User: The target is a WYL domain-containing protein from Bacillaceae: MDGLLQRSIEENIPLEMIYLSENQELSQRKLIIKDLNDEYIIAYCLLRKQIRTFRRENILSIMPENRSKRPFLH

The starting antibody Fv, numbered sequentially along each chain, is: VH: EVQLVQSGAEVKKPGSSVKVSCKASGGTFSSSLISWVRQAPGQGLEWMGVILTDFRVANYAQKFQGRVTITADESTSTAYMELSSLRSEDTAVYYCARLNKRRFTLDYWGQGTLVTVSS VL: NFMLTQPHSVSESPGKTVTISCTRSSGSIDKKLLQWYQQRPGSAPTTVIYEGSKRPSGVPDRFSGSIDSSSNSASLTISGLKTEDEADYYCQSRDFDTASAVFGGGTKLTVL

Co-folded model of the target and the binder:
């Protein structure tokens, strides 16, 4: 289990995530993790203001929002 | 232990609105995912929507989009579901249910609230 | 959006085994997002299987769940049927992208 995901759940820490969609497109997403299992996460998407589900295996990188201001691939 | 207690049965006229409450006790209400599920007499379970209580963000089933509003009040540990423009086919038992973390299951159910819409 | 299709009813004798199917209409069925609920008359549903095959504590081991990817379906199997197993059973999954829940139509189990 990724310790950063668990800290986001416990402390409402925003994360910046590089995610590979099923269309093989990379995207950068700003999320607060609300729950997880070993394959999926449930998160609050800050930009869309929606509850979303993401596949854990498609997460390419993740870090606290304040430590990554530079858009990856944007 | 987590308990969900819902408001009592209601009889409503077509075209009116109903607001059902769901008070949680035991466990933490904050950062909860609370769903609303209804069941018409003799029929199956139908998911209406879910709320994330601390951010007060709700997702709705498309069938109910525009007629349902799901809200939460952390100070009273209470979630609410309001259904407007009631029709006779909205007669059902309305349940609230809380997601069990890490299982994605609805493990904690309220007792249900019967809403009867009669013309 | 997808639908979960269950037989309307099944029946079997005490001591025997019954299997209740749940077929997903579009997209691949996903074990980690698949649950089964039991509902007795007048009561709220209770969880009998989560993540396709896992049992919550307190659920007898005669309840089991499985996934068949080739038929895009899940199965709830109840062995050693008891009269107390007579209930409605619902499968439930979630839309992967929106986290919306979808219930199957339900199956009435009669123990004769």
């Amino acid at each position: 289990m990724d310790g950063l995901l668990q800290r986001s759940i416990e402390e409402n820490i925003p994360l910046e995530m590089i995610y590979l969609s099923e269309n093989q497109e990379l995207s950068q997403r700003k999320l607060i993790i609300k729950d997880l299992n070993d394959e999926y996460i449930i998160a609050y998407c800050l930009l869309r203001k929606q509850i979303r589900t993401f596949r854990r295996e498609n997460i390419l990188s993740i870090m606290p929002e304040n430590r990554s201001k530079r858009p990856f691939l944007h | 232990e987590v308990q969900l207690v819902q408001s009592g049965a209601e009889v409503k006229k077509p075209g009116s609105s109903v607001k059902v409450s769901c008070k949680a006790s035991g466990g933490t209400f904050s950062s909860s995912l609370i769903s609303w599920v209804r069941q018409a007499p003799g029929q199956g379970l139908e998911w209406m929507g879910v709320i994330l209580t601390d951010f007060r963000v709700a997702n709705y089933a498309q069938k109910f989009q525009g007629r349902v509003t799901i809200t939460a009040d952390e100070s009273t540990s209470t979630a609410y579901m309001e259904l407007s423009s009631l029709r006779s086919e909205d007669t059902a038992v309305y349940y609230c249910a809380r997601l069990n973390k890490r299982r994605f299951t609805l493990d904690y159910w309220g007792q249900g609230t019967l809403v009867t819409v009669s013309s | 959006n997808f639908m979960l299709t269950q037989p309307h009813s099944v029946s079997e004798s005490p001591g025997k085994t019954v299997t209740i199917s749940c077929t997903r209409s579009s997209g691949s069925i996903d074990k980690k997002l698949l649950q089964w609920y039991q509902q007795r008359p007048g009561s709220a549903p209770t969880t009998v299987i989560y993540e396709g095959s896992k049992r919550p504590s307190g659920v007898p081991d005669r309840f089991s769940g499985s996934i068949d990817s080739s038929s895009n379906s899940a199965s709830l199997t109840i062995s050693g049927l008891k009269t107390e197993d007579e209930a409605d059973y619902y499968c439930q999954s979630r839309d992967f992208d929106t986290a919306s829940a979808v219930f199957g139509g339900g199956t009435k189990l009669t123990v004769l």

Model: All structures and binding effects described here are predictions, not measurements.

User: With H: and L: marking the antibody's heavy and light chains, and target residues unprefixed, would L:R94W be worth keeping?

Model: Yes, predicted binding improves, making this the running best. The CDR-L3 arginine has no stable contact, whereas tryptophan packs against T53 and hydrogen-bonds to it. H:R102 also shifts into a salt bridge with D35, so part of the gain may be indirect.

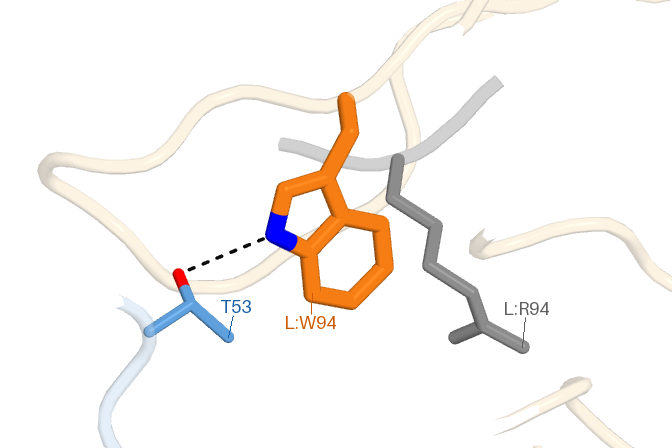
L:R94W beside T53, with the old side chain gray, the new one orange and target residues blue. The close-ups each come from a single predicted structure, whose polar contacts are dashed; only those that persist from model to model count as bonds in the text.

User: Classify the effect of H:V50Y+L:F96Y on binding.

Model: Decreased, in the model. L:Y96 keeps the phenylalanine's contacts, and H:Y50 presses on I51, which valine only grazes. However, H:N59 loses its hydrogen bond to the I51 backbone and H:L33 leaves I42. Added bulk may displace neighbours, though neither substitution is tested alone.

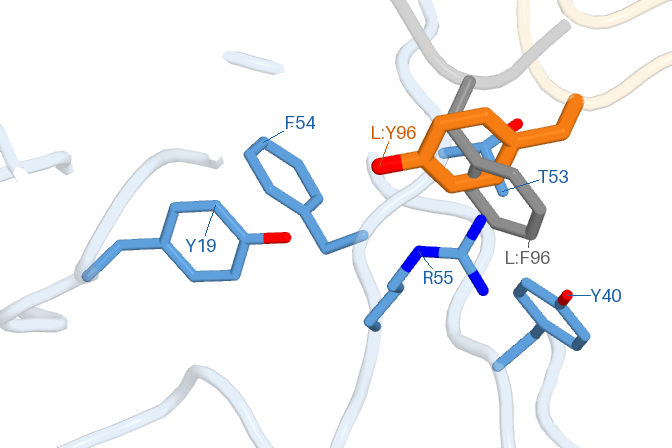
L:F96Y with Y19, Y40, T53, F54 and R55.

User: If H:R102D+L:W94Y were the only difference from the running best, would binding remain the same?

Model: No, it is predicted to fall sharply. The variant cannot be placed reliably, so its contacts are unknown. It removes the tryptophan at T53 and turns the salt-bridge partner of D35 into an acid, which plausibly repels it.

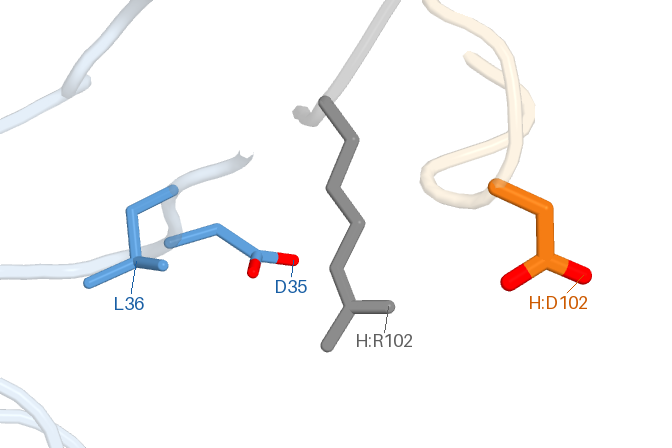
H:R102D laid onto the earlier design's pose, with D35 and L36.

User: Would the L:A99S variant lose grip on the target?

Model: No, its modelled grip stays about the same, and it is not carried forward. Alanine only brushes I51 and T53, while serine hydrogen-bonds to the side chain and backbone of T53. Those bonds may just repay the cost of taking a hydroxyl out of water.

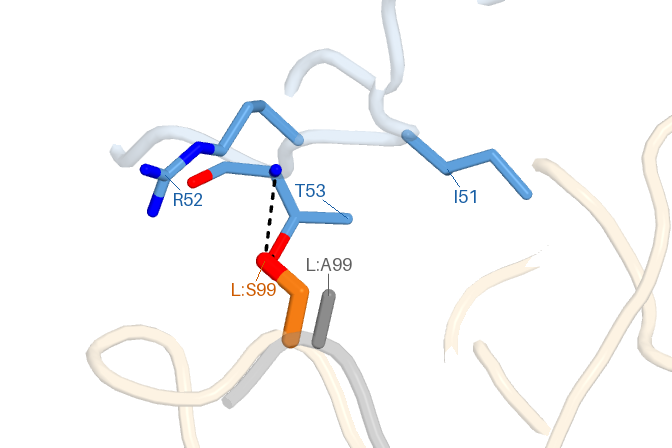
L:A99S with I51, R52 and T53.

User: Is H:S31Y+H:V57E favourable or unfavourable?

Model: Unfavourable, by prediction. H:S31 grazes K34, but tyrosine finds no lasting partner. In CDR-H2, glutamate keeps valine's contact with Y44 but not Q50. The salt bridge from H:D54 to K34 also goes, with some packing on I42 and I51. Either substitution could be responsible.

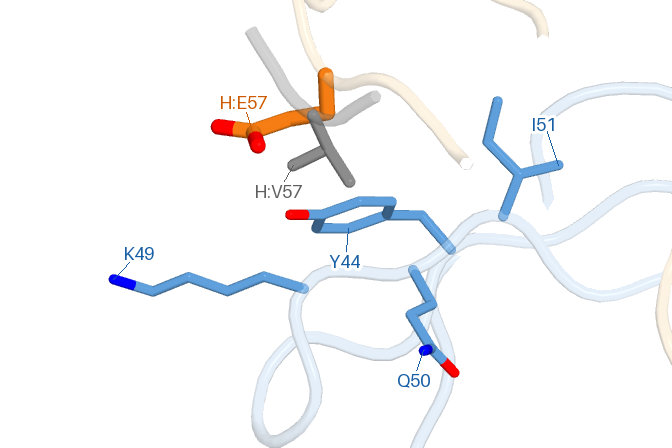
H:V57E with Y44, K49, Q50 and I51.

User: Does H:F104R help or hurt?

Model: It hurts predicted binding badly. This CDR-H3 phenylalanine rests on Y40, I42 and T53, and with arginine no dependable pose emerges. The largely nonpolar patch probably accommodates a charge poorly.

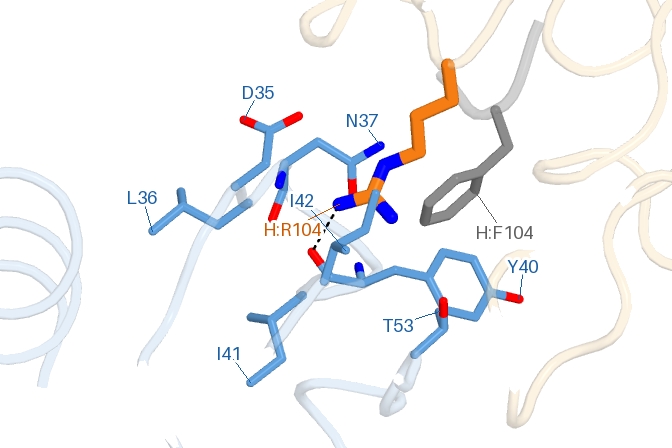
H:F104R amid target residues including Y40, I42 and T53.

User: Would L:W94H be worth adopting?

Model: No, computed binding declines. Histidine preserves both the packing and the hydrogen bond at T53, but H:R102 loses its hold on D35 and the L36 backbone. The larger ring may help seat CDR-H3.

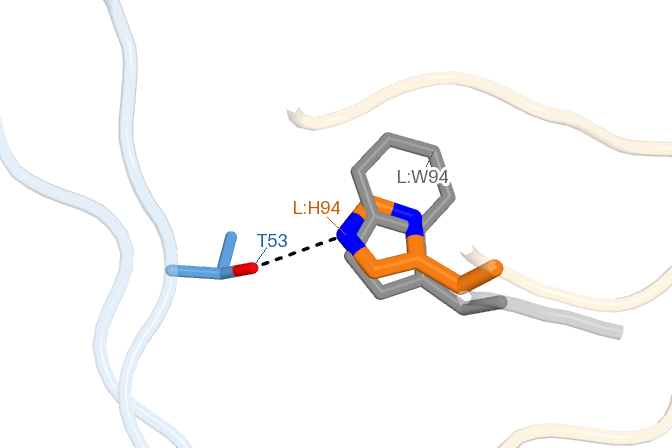
L:W94H beside T53.

User: How would you classify the effect of H:L52D+H:N59F?

Model: As a large predicted decrease, with no trustworthy pose. In the running best, H:L52 lies against K34 and I51, and H:N59 hydrogen-bonds to the I51 backbone. Burying an acid, or replacing that amide with a bulky ring, could each be costly.

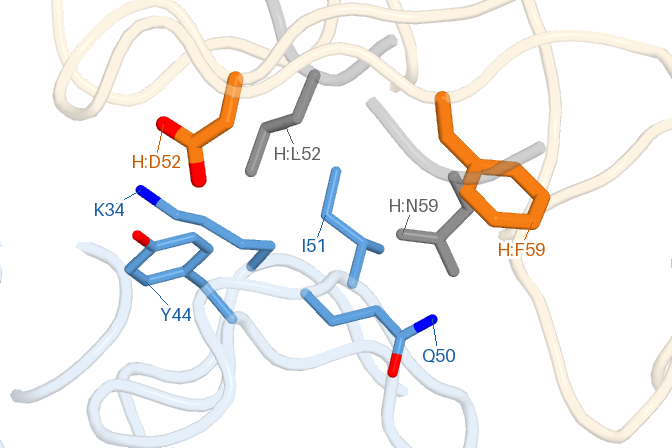
H:L52D+H:N59F with K34, Y44, Q50 and I51.

User: Would binding remain the same with H:K101M+L:F96L?

Model: No, it is expected to increase, and this becomes the running best. Methionine keeps lysine's packing on D35 and I42 and adds K34, perhaps because it brings no positive charge. Leucine gives up F54 and a hydrogen bond to T53 but still covers Y40, T53 and R55. L:K32 also gains a salt bridge with D38. The credit cannot be divided between the substitutions.

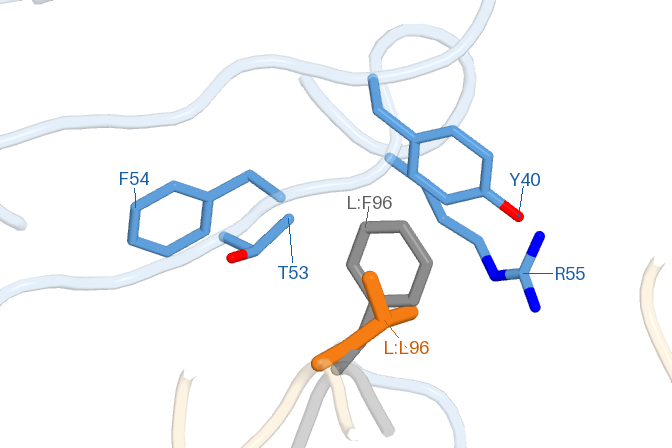
L:F96L with Y40, T53, F54 and R55.

User: Would L:K32Q loosen the grip?

Model: Yes, the modelled grip loosens. Glutamine in CDR-L1 still lies against E39 and Y40 but cannot form lysine's salt bridge with D38, suggesting that the charge matters. L:W94 also loses contact with T53.

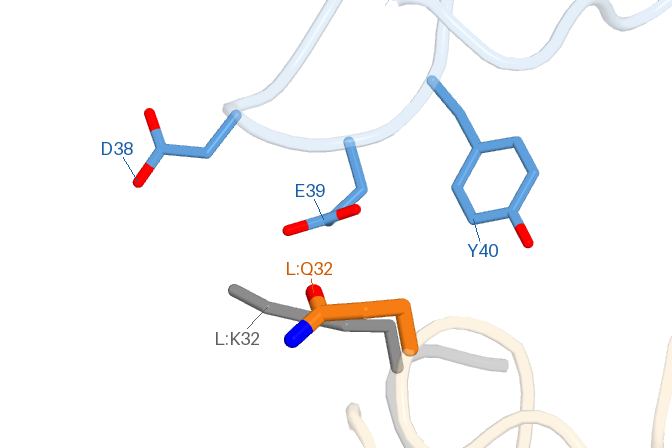
L:K32Q with D38, E39 and Y40.

User: State whether H:R102D alone is favourable or unfavourable.

Model: Strongly unfavourable, as computed. Arginine pairs with D35, whereas aspartate merely skims N37, and the bridge from L:K32 moves from D38 to E39. This acidic stretch probably repels another negative charge.

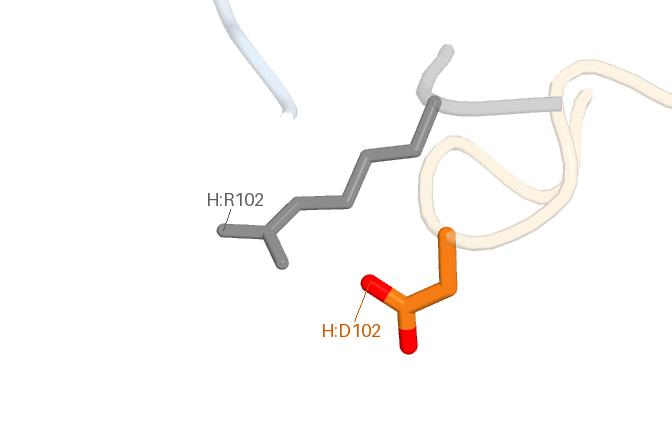
H:R102D, with the old binder laid onto the new pose and no target residue near enough to draw.

User: Does L:L96I+L:A99S help or hurt?

Model: It helps predicted binding and becomes the running best. Isoleucine touches the same residues as leucine. Serine trades alanine's packing on I51 and R52 for hydrogen bonds to the I51 and T53 backbone and the T53 side chain, while L:W94 stops packing on T53. Since L:A99S is neutral in an earlier background, the gain may come from isoleucine or from serine's new surroundings.

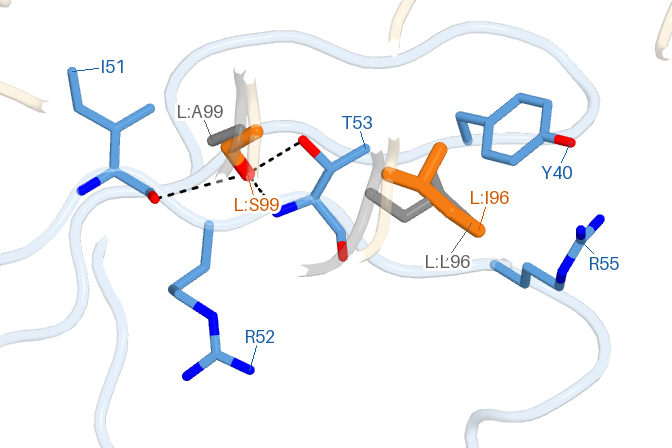
L:L96I+L:A99S with Y40, I51, R52, T53 and R55.

User: If L:L33F+L:S99T were adopted, would it be worth keeping?

Model: No, predicted binding declines steeply. Phenylalanine meets Y40 as leucine does, and threonine keeps serine's hydrogen bonds while adding packing on I51 and R52. These contacts do not explain the loss.

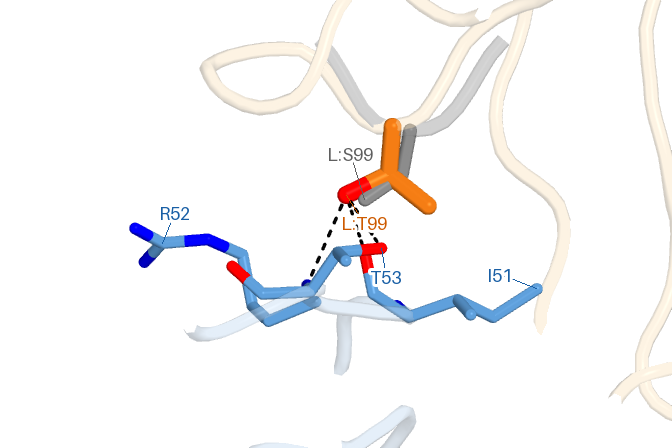
L:S99T with I51, R52 and T53.

User: Does H:F104N leave binding increased, decreased or unchanged?

Model: Greatly decreased in the prediction, which settles on no reliable pose. A small neutral amide replaces the ring no better than arginine does, suggesting that Y40, I42 and T53 need a sizeable hydrophobic partner.

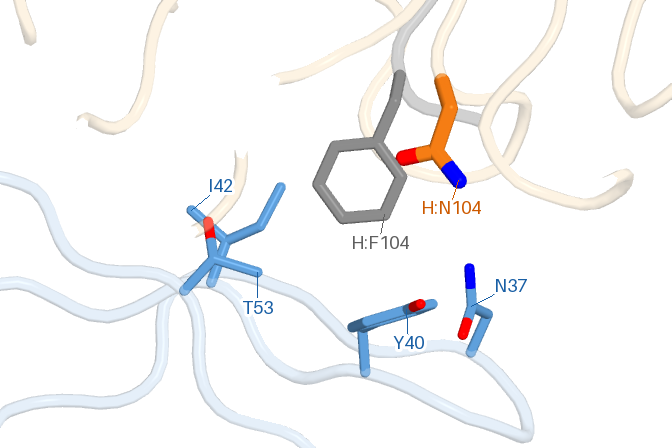
H:F104N with N37, Y40, I42 and T53.

User: With H:L33M as the only change, would binding remain the same?

Model: Yes, roughly, according to the model, so leucine stays. Both hydrophobic side chains reach from CDR-H1 to I42 and I51, and appear to do the same job.

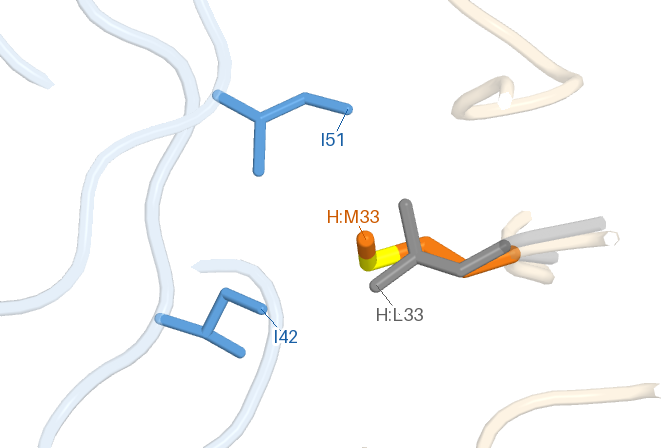
H:L33M with I42 and I51.

User: Would the H:F55R variant lose grip?

Model: Yes, its predicted grip weakens. The CDR-H2 phenylalanine spans I32, K34 and Y44, while arginine retains only Y44. It likely covers the nonpolar surface less well, and its charge may be unwelcome near K34.

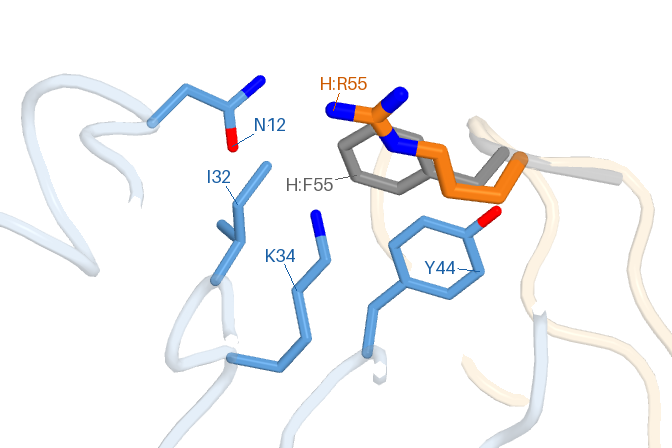
H:F55R with N12, I32, K34 and Y44.

User: Is H:V57D+H:N59I favourable or unfavourable?

Model: Neither; it looks neutral in the model and is not kept. Aspartate adds a hydrogen bond to Y44 but leaves Q50. Isoleucine packs against Q50 and I51 without asparagine's bond to the I51 backbone, and L:S99 loses its bonds to T53. Gains and losses may cancel.

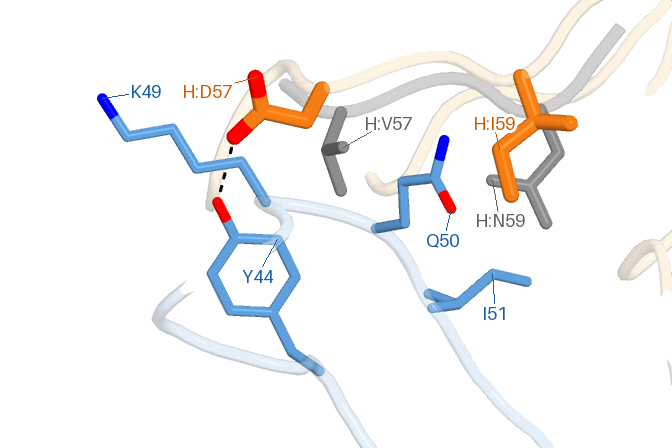
H:V57D+H:N59I with Y44, K49, Q50 and I51.

User: Which design is best overall?

Model: The one carrying H:K101M+L:R94W+L:F96I+L:A99S, which has a confidently modelled interface and is predicted to bind far better than the start: VH: EVQLVQSGAEVKKPGSSVKVSCKASGGTFSSSLISWVRQAPGQGLEWMGVILTDFRVANYAQKFQGRVTITADESTSTAYMELSSLRSEDTAVYYCARLNMRRFTLDYWGQGTLVTVSS VL: NFMLTQPHSVSESPGKTVTISCTRSSGSIDKKLLQWYQQRPGSAPTTVIYEGSKRPSGVPDRFSGSIDSSSNSASLTISGLKTEDEADYYCQSWDIDTSSAVFGGGTKLTVL

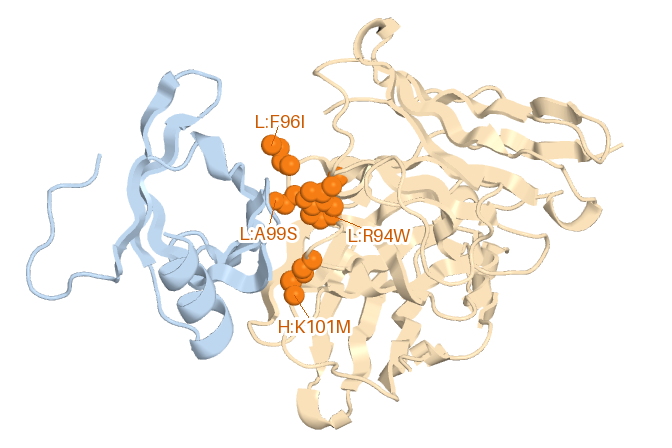
The final complex, with the target pale blue, the binder pale orange and side chains that differ from the start as orange spheres.

User: What does this target want from a binder?

Model: The predictions favour hydrophobic cover over its strands: phenylalanine at H:104 on Y40, I42 and T53, phenylalanine at H:55 on I32, K34 and Y44, and leucine or methionine at H:33 on I42 and I51. They favour positive partners for its acidic stretch, with H:R102 at D35 and L:K32 at D38, and tryptophan at L:94 beside T53. Methionine at H:101, isoleucine at L:96 and a hydrogen-bonding serine at L:99 also fit, though their gains appear only in paired substitutions.

They argue most strongly against a polar or charged residue at H:104 and an acid at H:102, and also against arginine at H:55 or glutamine at L:32. H:L52D+H:N59F and L:L33F+L:S99T are strongly disfavoured as pairs, the latter even though its contacts look intact.